# Minibinder replacements against an F5/8 type C domain-containing protein

The target is the F5/8 type C domain-containing protein from Adineta steineri.

Target sequence: MQSILIIFTTLCFFFKYSSSQELDCHDVCDYLVTYNITKTLSKSAAVTASGFCDPNIWYCSQHGSVADQASSLADPDKSGNGWNSIGYAPQYVQLDLTEKYRVSCVRLKVHMSSHGPTHHTLWAGDNLNRLRVVKELINETAPNRPWLNVTFNPPLDEVRFLRLTTTVSPSWVAWWKFLVYGN

Starting binder: SVEELRKLSLEQLDAFLAAQFDAAIAILRRNGATKKQIKAVLDDMRKKYFNAAGKEDKQKIVDKQTKKAMKKV

Folding the sequences together gives this model.
């Protein structure tokens, strides 16, 4: 297991610069979803954040109410424009899954139109006072607003809360999707 | 990229694919995937690597490693 992980990590770094047509070393998340091996855990999550765009402000009108921002962010079946913090870093958005789950992967759809350095941190745990860092995303928000897949091996046990913090961003912090998959 | 996969020696590609398939099987099993689901994923991985390999000698290695992985399921 350790040797396989080391080889996998080394080869993934080598292929990182292979560009858009190569298999991503993190594509197992897409397979877990495509073949219905995991459930969507974020669909009914309670969403809290450092702030929400106020839809009564003209440049926020595309985001809708707080409830609309929460549902379009966390539910893969809801269309919409996700969540907008209406601010520069630092900002956060947080999911409460209401129960503890075994989290297999997280899919993030970038809404920030970033052209500059970014630093995002994903935290997870069963209690808001005991969240741990589970992933650092440094300069992963290039200007094409990509999907970012984070696969956990082994899956994260006993997860109820996930928090996505941004400490560096050239633009307002915003996410189209924050989807959590597991069992 | 296709270019970087095509730059690997046959031995390097063989080792890379073995590691990729083993990691995928382990992750899928840890998530409770059935044997049918695992085999379906391995076949999708085969198609992607086969197309990326480009050349017949490398494509044969993709098929070889896929067959080995299928036997592990």
């Amino acid at each position: 297991m350790q040797s396989i992980l080391i080889i996998f990590t080394t080869l993934c770094f080598f292929f990182k610069y292979s560009s858009s047509q190569e298999l991503d070393c993190h594509d197992v998340c897409d397979y877990l979803v495509t073949y219905n091996i995991t459930k969507t855990l974020s669909k009914s999550a309670a969403v809290t954040a450092s702030g929400f765009c106020d839809p009564n402000i003209w440049y926020c009108s595309q985001h809708g109410s707080v409830a609309d921002q929460a549902s379009s962010l966390a539910d893969p079946d809801k269309s919409g424009n996700g969540w907008n913090s209406i601010g520069y870093a630092p900002q956060y958005v947080q999911l409460d899954l209401t129960e503890k789950y075994r989290v297999s992967c997280v899919r993030l759809k970038v809404h920030m139109s970033s052209h500059g350095p970014t630093h995002h941190t994903l935290w997870a745990g069963d209690n808001l006072n005991r969240l741990r860092v589970v992933k650092e995303l440094i300069n992963e928000t290039a200007p094409n607003r990509p999907w970012l897949n984070v696969t956990f091996n082994p899956p994260l046990d006993e997860v109820r809360f996930l928090r996505l913090t941004t400490t560096v961003s050239p633009s307002w912090v915003a996410w189209w999707k924050f989807l959590v998959y597991g069992n | 990229s296709v270019e970087e996969l095509r730059k690997l020696s046959l031995e390097q590609l063989d080792a890379f694919l073995a590691a990729q398939f083993d990691a995928a099987i382990a992750i899928l099993r840890r998530n409770g995937a059935t044997k049918k689901q695992i085999k379906a994923v391995l076949d999708d991985m085969r198609k992607k690597y086969f197309n990326a390999a480009g050349k017949e000698d490398k494509q044969k290695i993709v098929d070889k490693q896929t067959k080995k992985a299928m036997k592990k399921v």

All structures and binding outcomes here are predictions, with no experimental measurements behind them.

## The binder's N-terminus and helix 3 at target Y31 and Y35

The first variant changes binder E to K at position 3, Q to R at 20, D to G at 44 and A to S at 52. Only two of these meet the target: Q20 grazes target C25, while D44 rests against target Y31 and hydrogen-bonds to target Y35. Predicted affinity falls sharply. G44 only brushes target Y35, the binder shifts, and its Q37 loses a hydrogen bond to that tyrosine's backbone. Glycine probably costs both packing and helix stability.

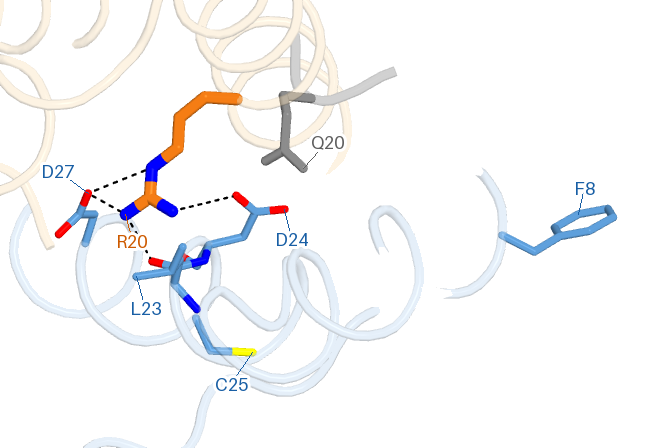
Q to R at position 20 near target L23, D24 and D27, with the old side chain gray, the new one orange and target residues blue. In every panel, a dashed line is a polar contact in that particular model; a bond that most other predictions lack is treated as absent in the text.

The starting design remains the parent sequence and receives S to Y at position 1, E to W at 4, Q to Y at 37 and K to L at 48. S1 contacts target E22, E4 grazes target Y17, and Q37 and K48 hydrogen-bond to target Y35 and Y31, respectively. This variant ranks far worse. It has no reliable pose, so losing those bonds is only a possible cause.

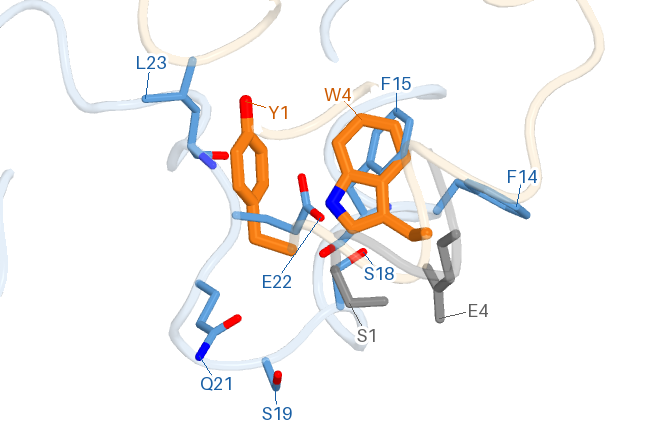
S to Y at position 1 and E to W at 4, near target F14, F15 and E22.

Next come E to Y at position 4, L to P at 5, Q to E at 37 and V to A at 41. L5 has no lasting contact, whereas Q37 meets target Y35 and I37, and V41 lies against both target tyrosines. The predicted loss is large. The binder cannot be placed confidently; proline may disrupt helix 1, and alanine may leave the aromatic rings poorly covered.

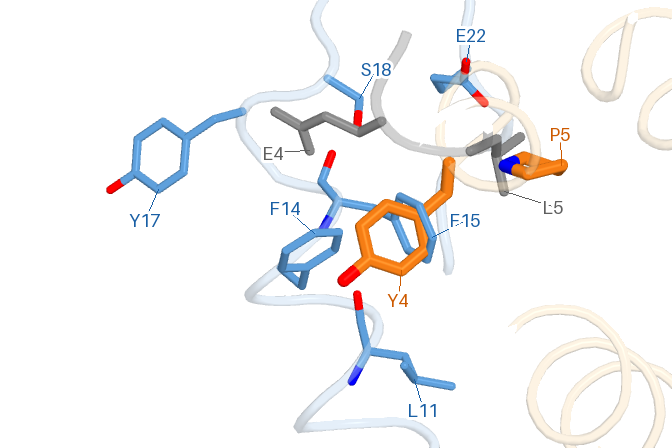
E to Y at position 4 and L to P at 5, near target F14, F15 and Y17.

Another variant combines S to M at position 1, E to D at 4, R to N at 30 and D to S at 44. R30 hydrogen-bonds to target N153 and, through its backbone, to target R102; D44 engages the tyrosines. Predicted affinity is essentially unchanged, and the parent sequence is retained. Despite a shifted pose, N30 and S44 preserve their predecessors' contacts, which may explain the tolerance.

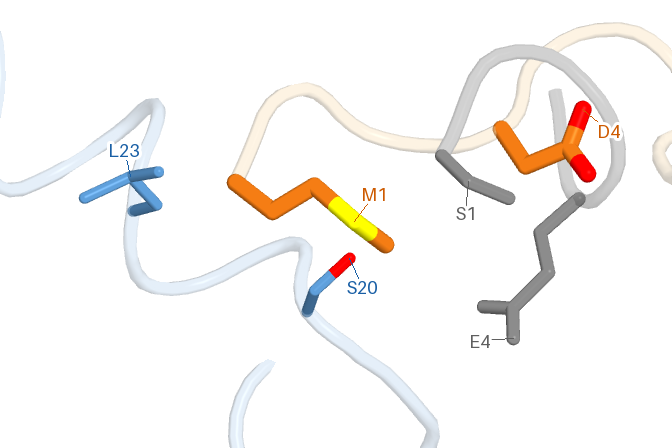
S to M at position 1 and E to D at 4, near target S20 and L23.

S to Y at position 1 is then joined by V to P at 2, A to M at 23 and D to M at 44. S1 and V2 lie by target E22, A23 has no steady partner, and D44 bonds to target Y35. The variant is predicted to bind more weakly. M23 reaches target F8, while M44 keeps target Y31 but loses the Y35 bond, suggesting that position 44 prefers a small polar group.

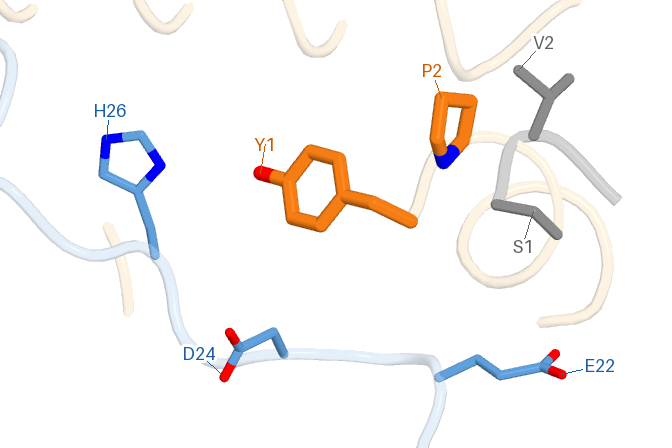
S to Y at position 1 and V to P at 2, near target E22, D24 and H26.

The following replacements are E to I at position 3, L to K at 28, A to R at 40 and V to L at 41. L28 skims target L32 and I37, A40 sits against target Y35, and V41 touches both tyrosines. Together they are predicted to destabilize the complex severely. No dependable pose emerges, but long charged side chains plausibly fit this hydrophobic patch poorly.

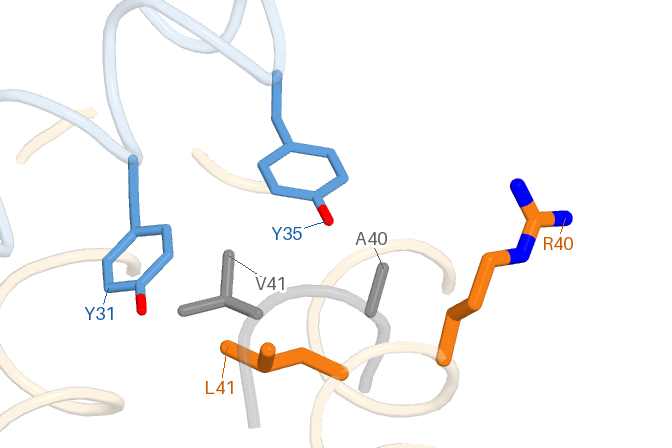
V to L at position 41 and A to R at 40, beside target Y31 and Y35.

## Helix 2 at target R102, S104 and N153

One variant carries E to A at position 4, A to V at 23, R to A at 30 and K to E at 68. E4 grazes target Y17, R30 bonds to target R102 and N153, and the other two lack steady contacts. It ranks better and becomes the parent sequence. A4 now meets target L23 and V23 meets target F8, while A30 keeps only the backbone bond to target R102. Added hydrophobic contact may contribute, although no replacement is isolated.

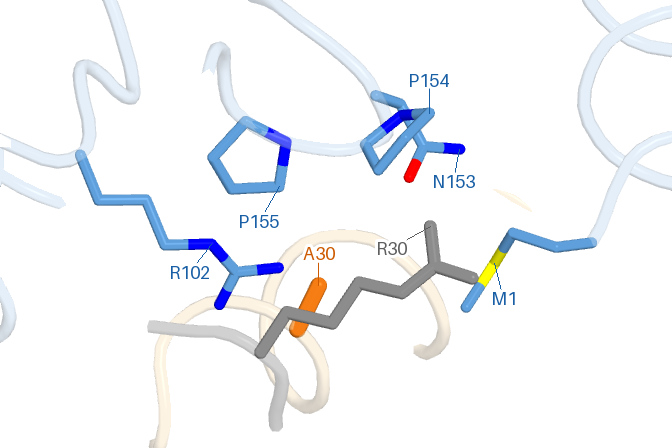
R to A at position 30, near target R102, N153 and P155.

This parent sequence receives A to E at position 4, I to A at 27, N to F at 31 and D to Y at 44. Besides the A4 and D44 contacts, these affect I27, nestled against target V28, T151 and N153, and N31, which touches target L32 and hydrogen-bonds to target S104. Predicted affinity drops steeply. With no trustworthy pose, a cavity at 27 and crowding at 31 or 44 are tentative explanations.

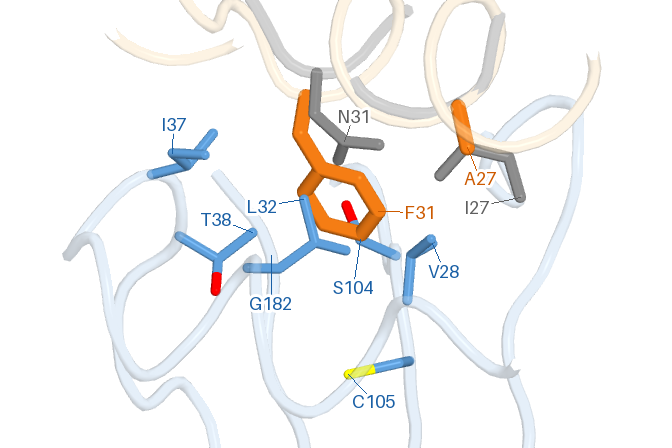
N to F at position 31 and I to A at 27, near target V28, L32 and S104.

The next set is S to M at position 1, V to A at 23, A to N at 30 and D to S at 44. In the parent sequence, the S1 backbone bonds to target D24, and V23 touches target F8. The result is a predicted loss. Both contacts disappear, as does that between binder M45 and target H26. N30 and S44 retain the existing hydrogen bonds and were tolerated earlier, so the loss may reflect undoing part of the previous gain.

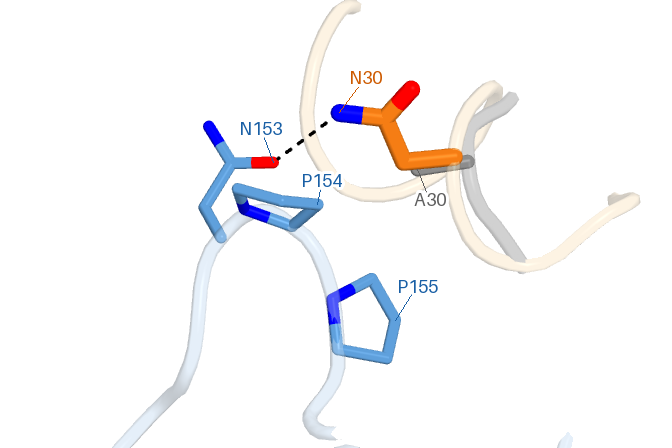
A to N at position 30, beside target N153, P154 and P155.

A to S at position 18 accompanies N to F at 31, V to L at 41 and K to F at 48. A18 has no steady partner, N31 bonds to target S104, V41 covers the tyrosines, and K48 now only skims target H26 and Y31. Much weaker binding is predicted. In a different pose, F31 touches a broad patch from target V28 to P155 but makes no bond to S104. Extra packing apparently cannot substitute for that polar anchor, though the other replacements may contribute.

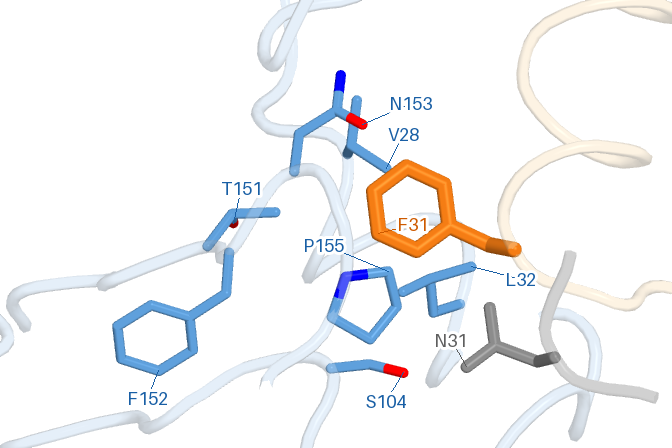
N to F at position 31, among target V28, L32, S104 and N153.

A further variant has S to N at position 1, I to T at 27, V to A at 41 and Y to L at 49. S1 bonds to target D24, I27 and V41 supply hydrophobic packing, and Y49 grazes target H26. It ranks far below the parent sequence. T27 retains only target V28, and the shifted binder loses its A30 bond to target R102 and its A33 contact with target I37. Smaller side chains at 27 and 41 probably seat the helices less securely.

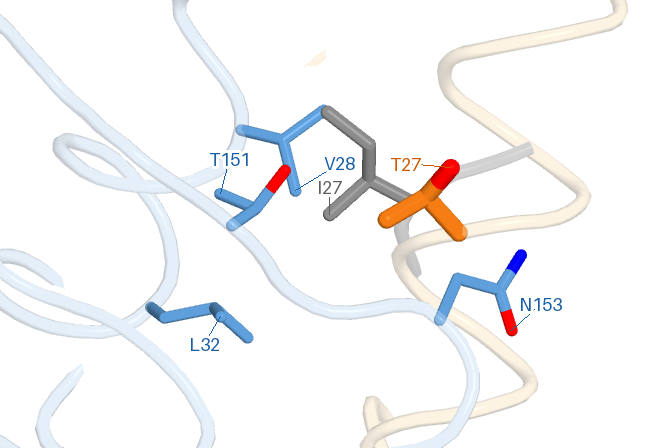
I to T at position 27, near target V28, T151 and N153.

A to D at position 4 is tested with V to A at 23, A to K at 26 and N to R at 31. The original residues contact target L23, F8, N153 (lightly) and S104, respectively. A large predicted loss follows. The pose is uncertain, but arginine, like phenylalanine, may be too bulky for position 31.

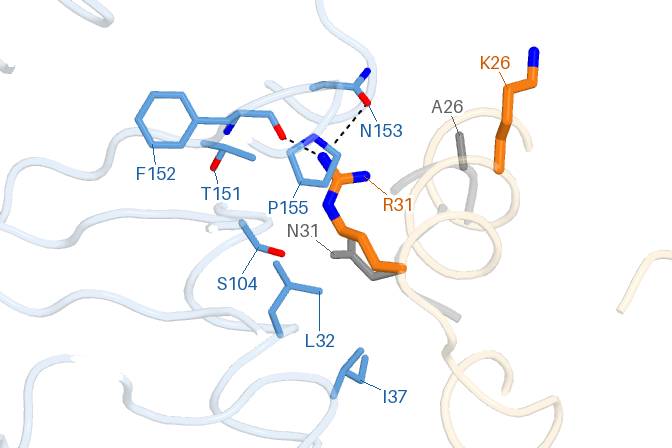
N to R at position 31 and A to K at 26, near target L32, S104 and N153.

## The interface rim and the loop after helix 2

Here the replacements are A to S at position 4, L to Y at 5, K to S at 7 and L to F at 28. A4 rests on target L23, which L5 brushes; K7 grazes target Q21, and L28 skims target L32 and I37. Predicted affinity falls substantially. F28 presses against target Y31, L32 and I37, but the binder moves and its I27 loses target T151. The larger ring may displace neighboring contacts.

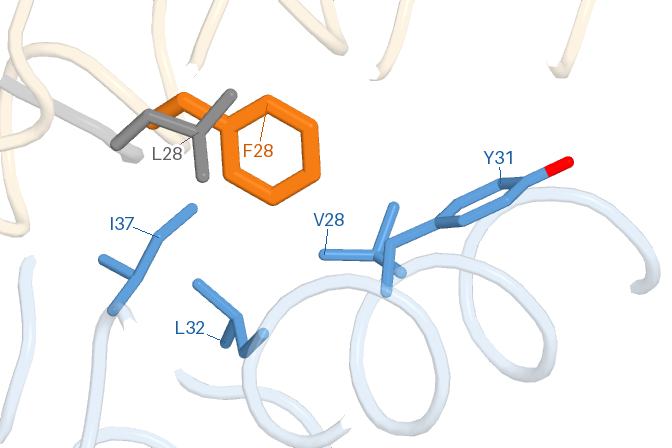
L to F at position 28, beside target Y31, L32 and I37.

Another combination is S to D at position 1, A to S at 30, A to N at 33 and K to G at 48. The S1 and A30 backbones bond to target D24 and R102, A33 touches target I37, and K48 grazes target Y31. Strong destabilization of the complex is predicted. No pose is reliable; repulsion between binder D1 and target E22 and D24, or a glycine-weakened helix 3, could be responsible.

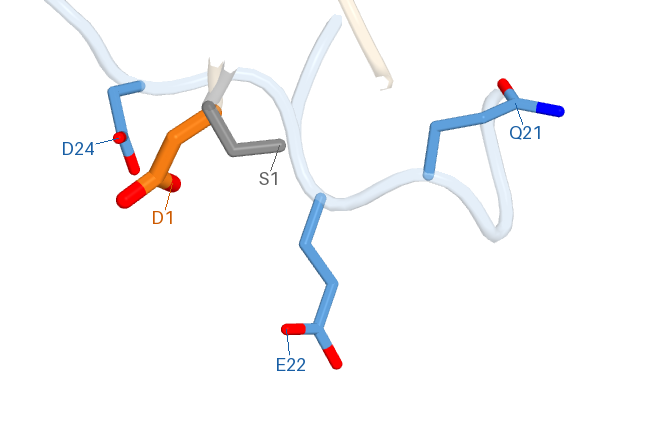
S to D at position 1, near target Q21, E22 and D24.

Q to E at position 12 is combined with F to N at 16, K to E at 36 and D to K at 43. Only F16 has a steady partner, target F15. Predicted affinity rises, and these replacements are carried forward. N16 just brushes target F15 and S20, and in the shifted pose binder A4 and M45 leave target L23 and H26, while binder K48 gains a salt bridge to target D27. That bridge may help, but the replaced residues' own contacts do not explain the gain.

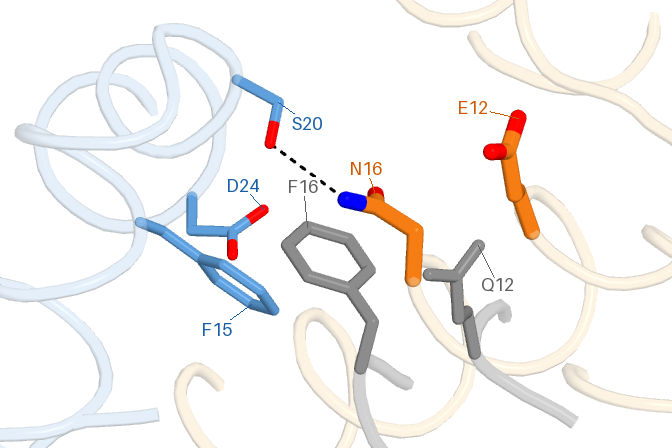
F to N at position 16 and Q to E at 12, near target F15, S20 and D24.

## The interface as a whole

This last variant is the best overall, ranking far better than the start with a confidently modelled interface. It carries A4, E12, N16, V23, A30, E36, K43 and E68.

Final binder: SVEALRKLSLEELDANLAAQFDVAIAILRANGATKEQIKAVLKDMRKKYFNAAGKEDKQKIVDKQTKEAMKKV

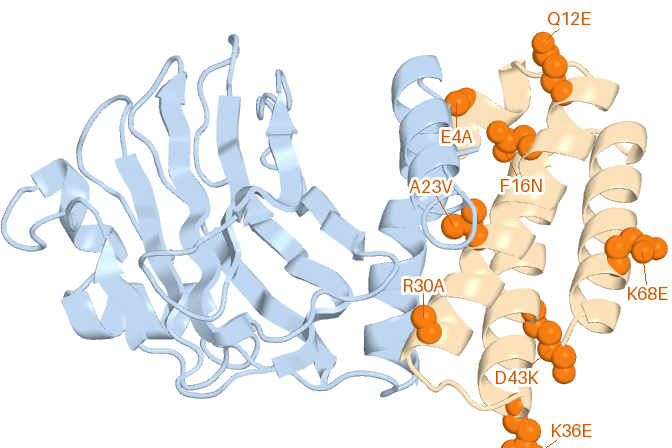
The final complex, with the target pale blue, the binder pale orange and side chains that differ from the start as orange spheres.

Because replacements came in groups, preferences at single positions are inferences. On binder helix 2, the predictions favor a branched hydrophobic I27 against target V28, T151 and N153, and a compact polar N31 bonded to target S104. Position 30 reaches target R102 through its backbone, so alanine suffices.

Around target Y31, Y35 and I37, they favor small binder residues at 33 and 40, hydrophobic V41 and M45, a hydrogen-bonding Q37, and a short polar residue such as D or S at 44. Binder L5 and Q20 cover target L23, with Q20 also bonding to target D24, and a positive K48 pairs with target D27.

The predictions disfavor bulk at binder position 31, smaller side chains at 27 or 41, lysine or phenylalanine at 28, arginine at 40, and glycine or proline within the helices. Added contacts appear to count for little when they displace the established hydrogen bonds and packing.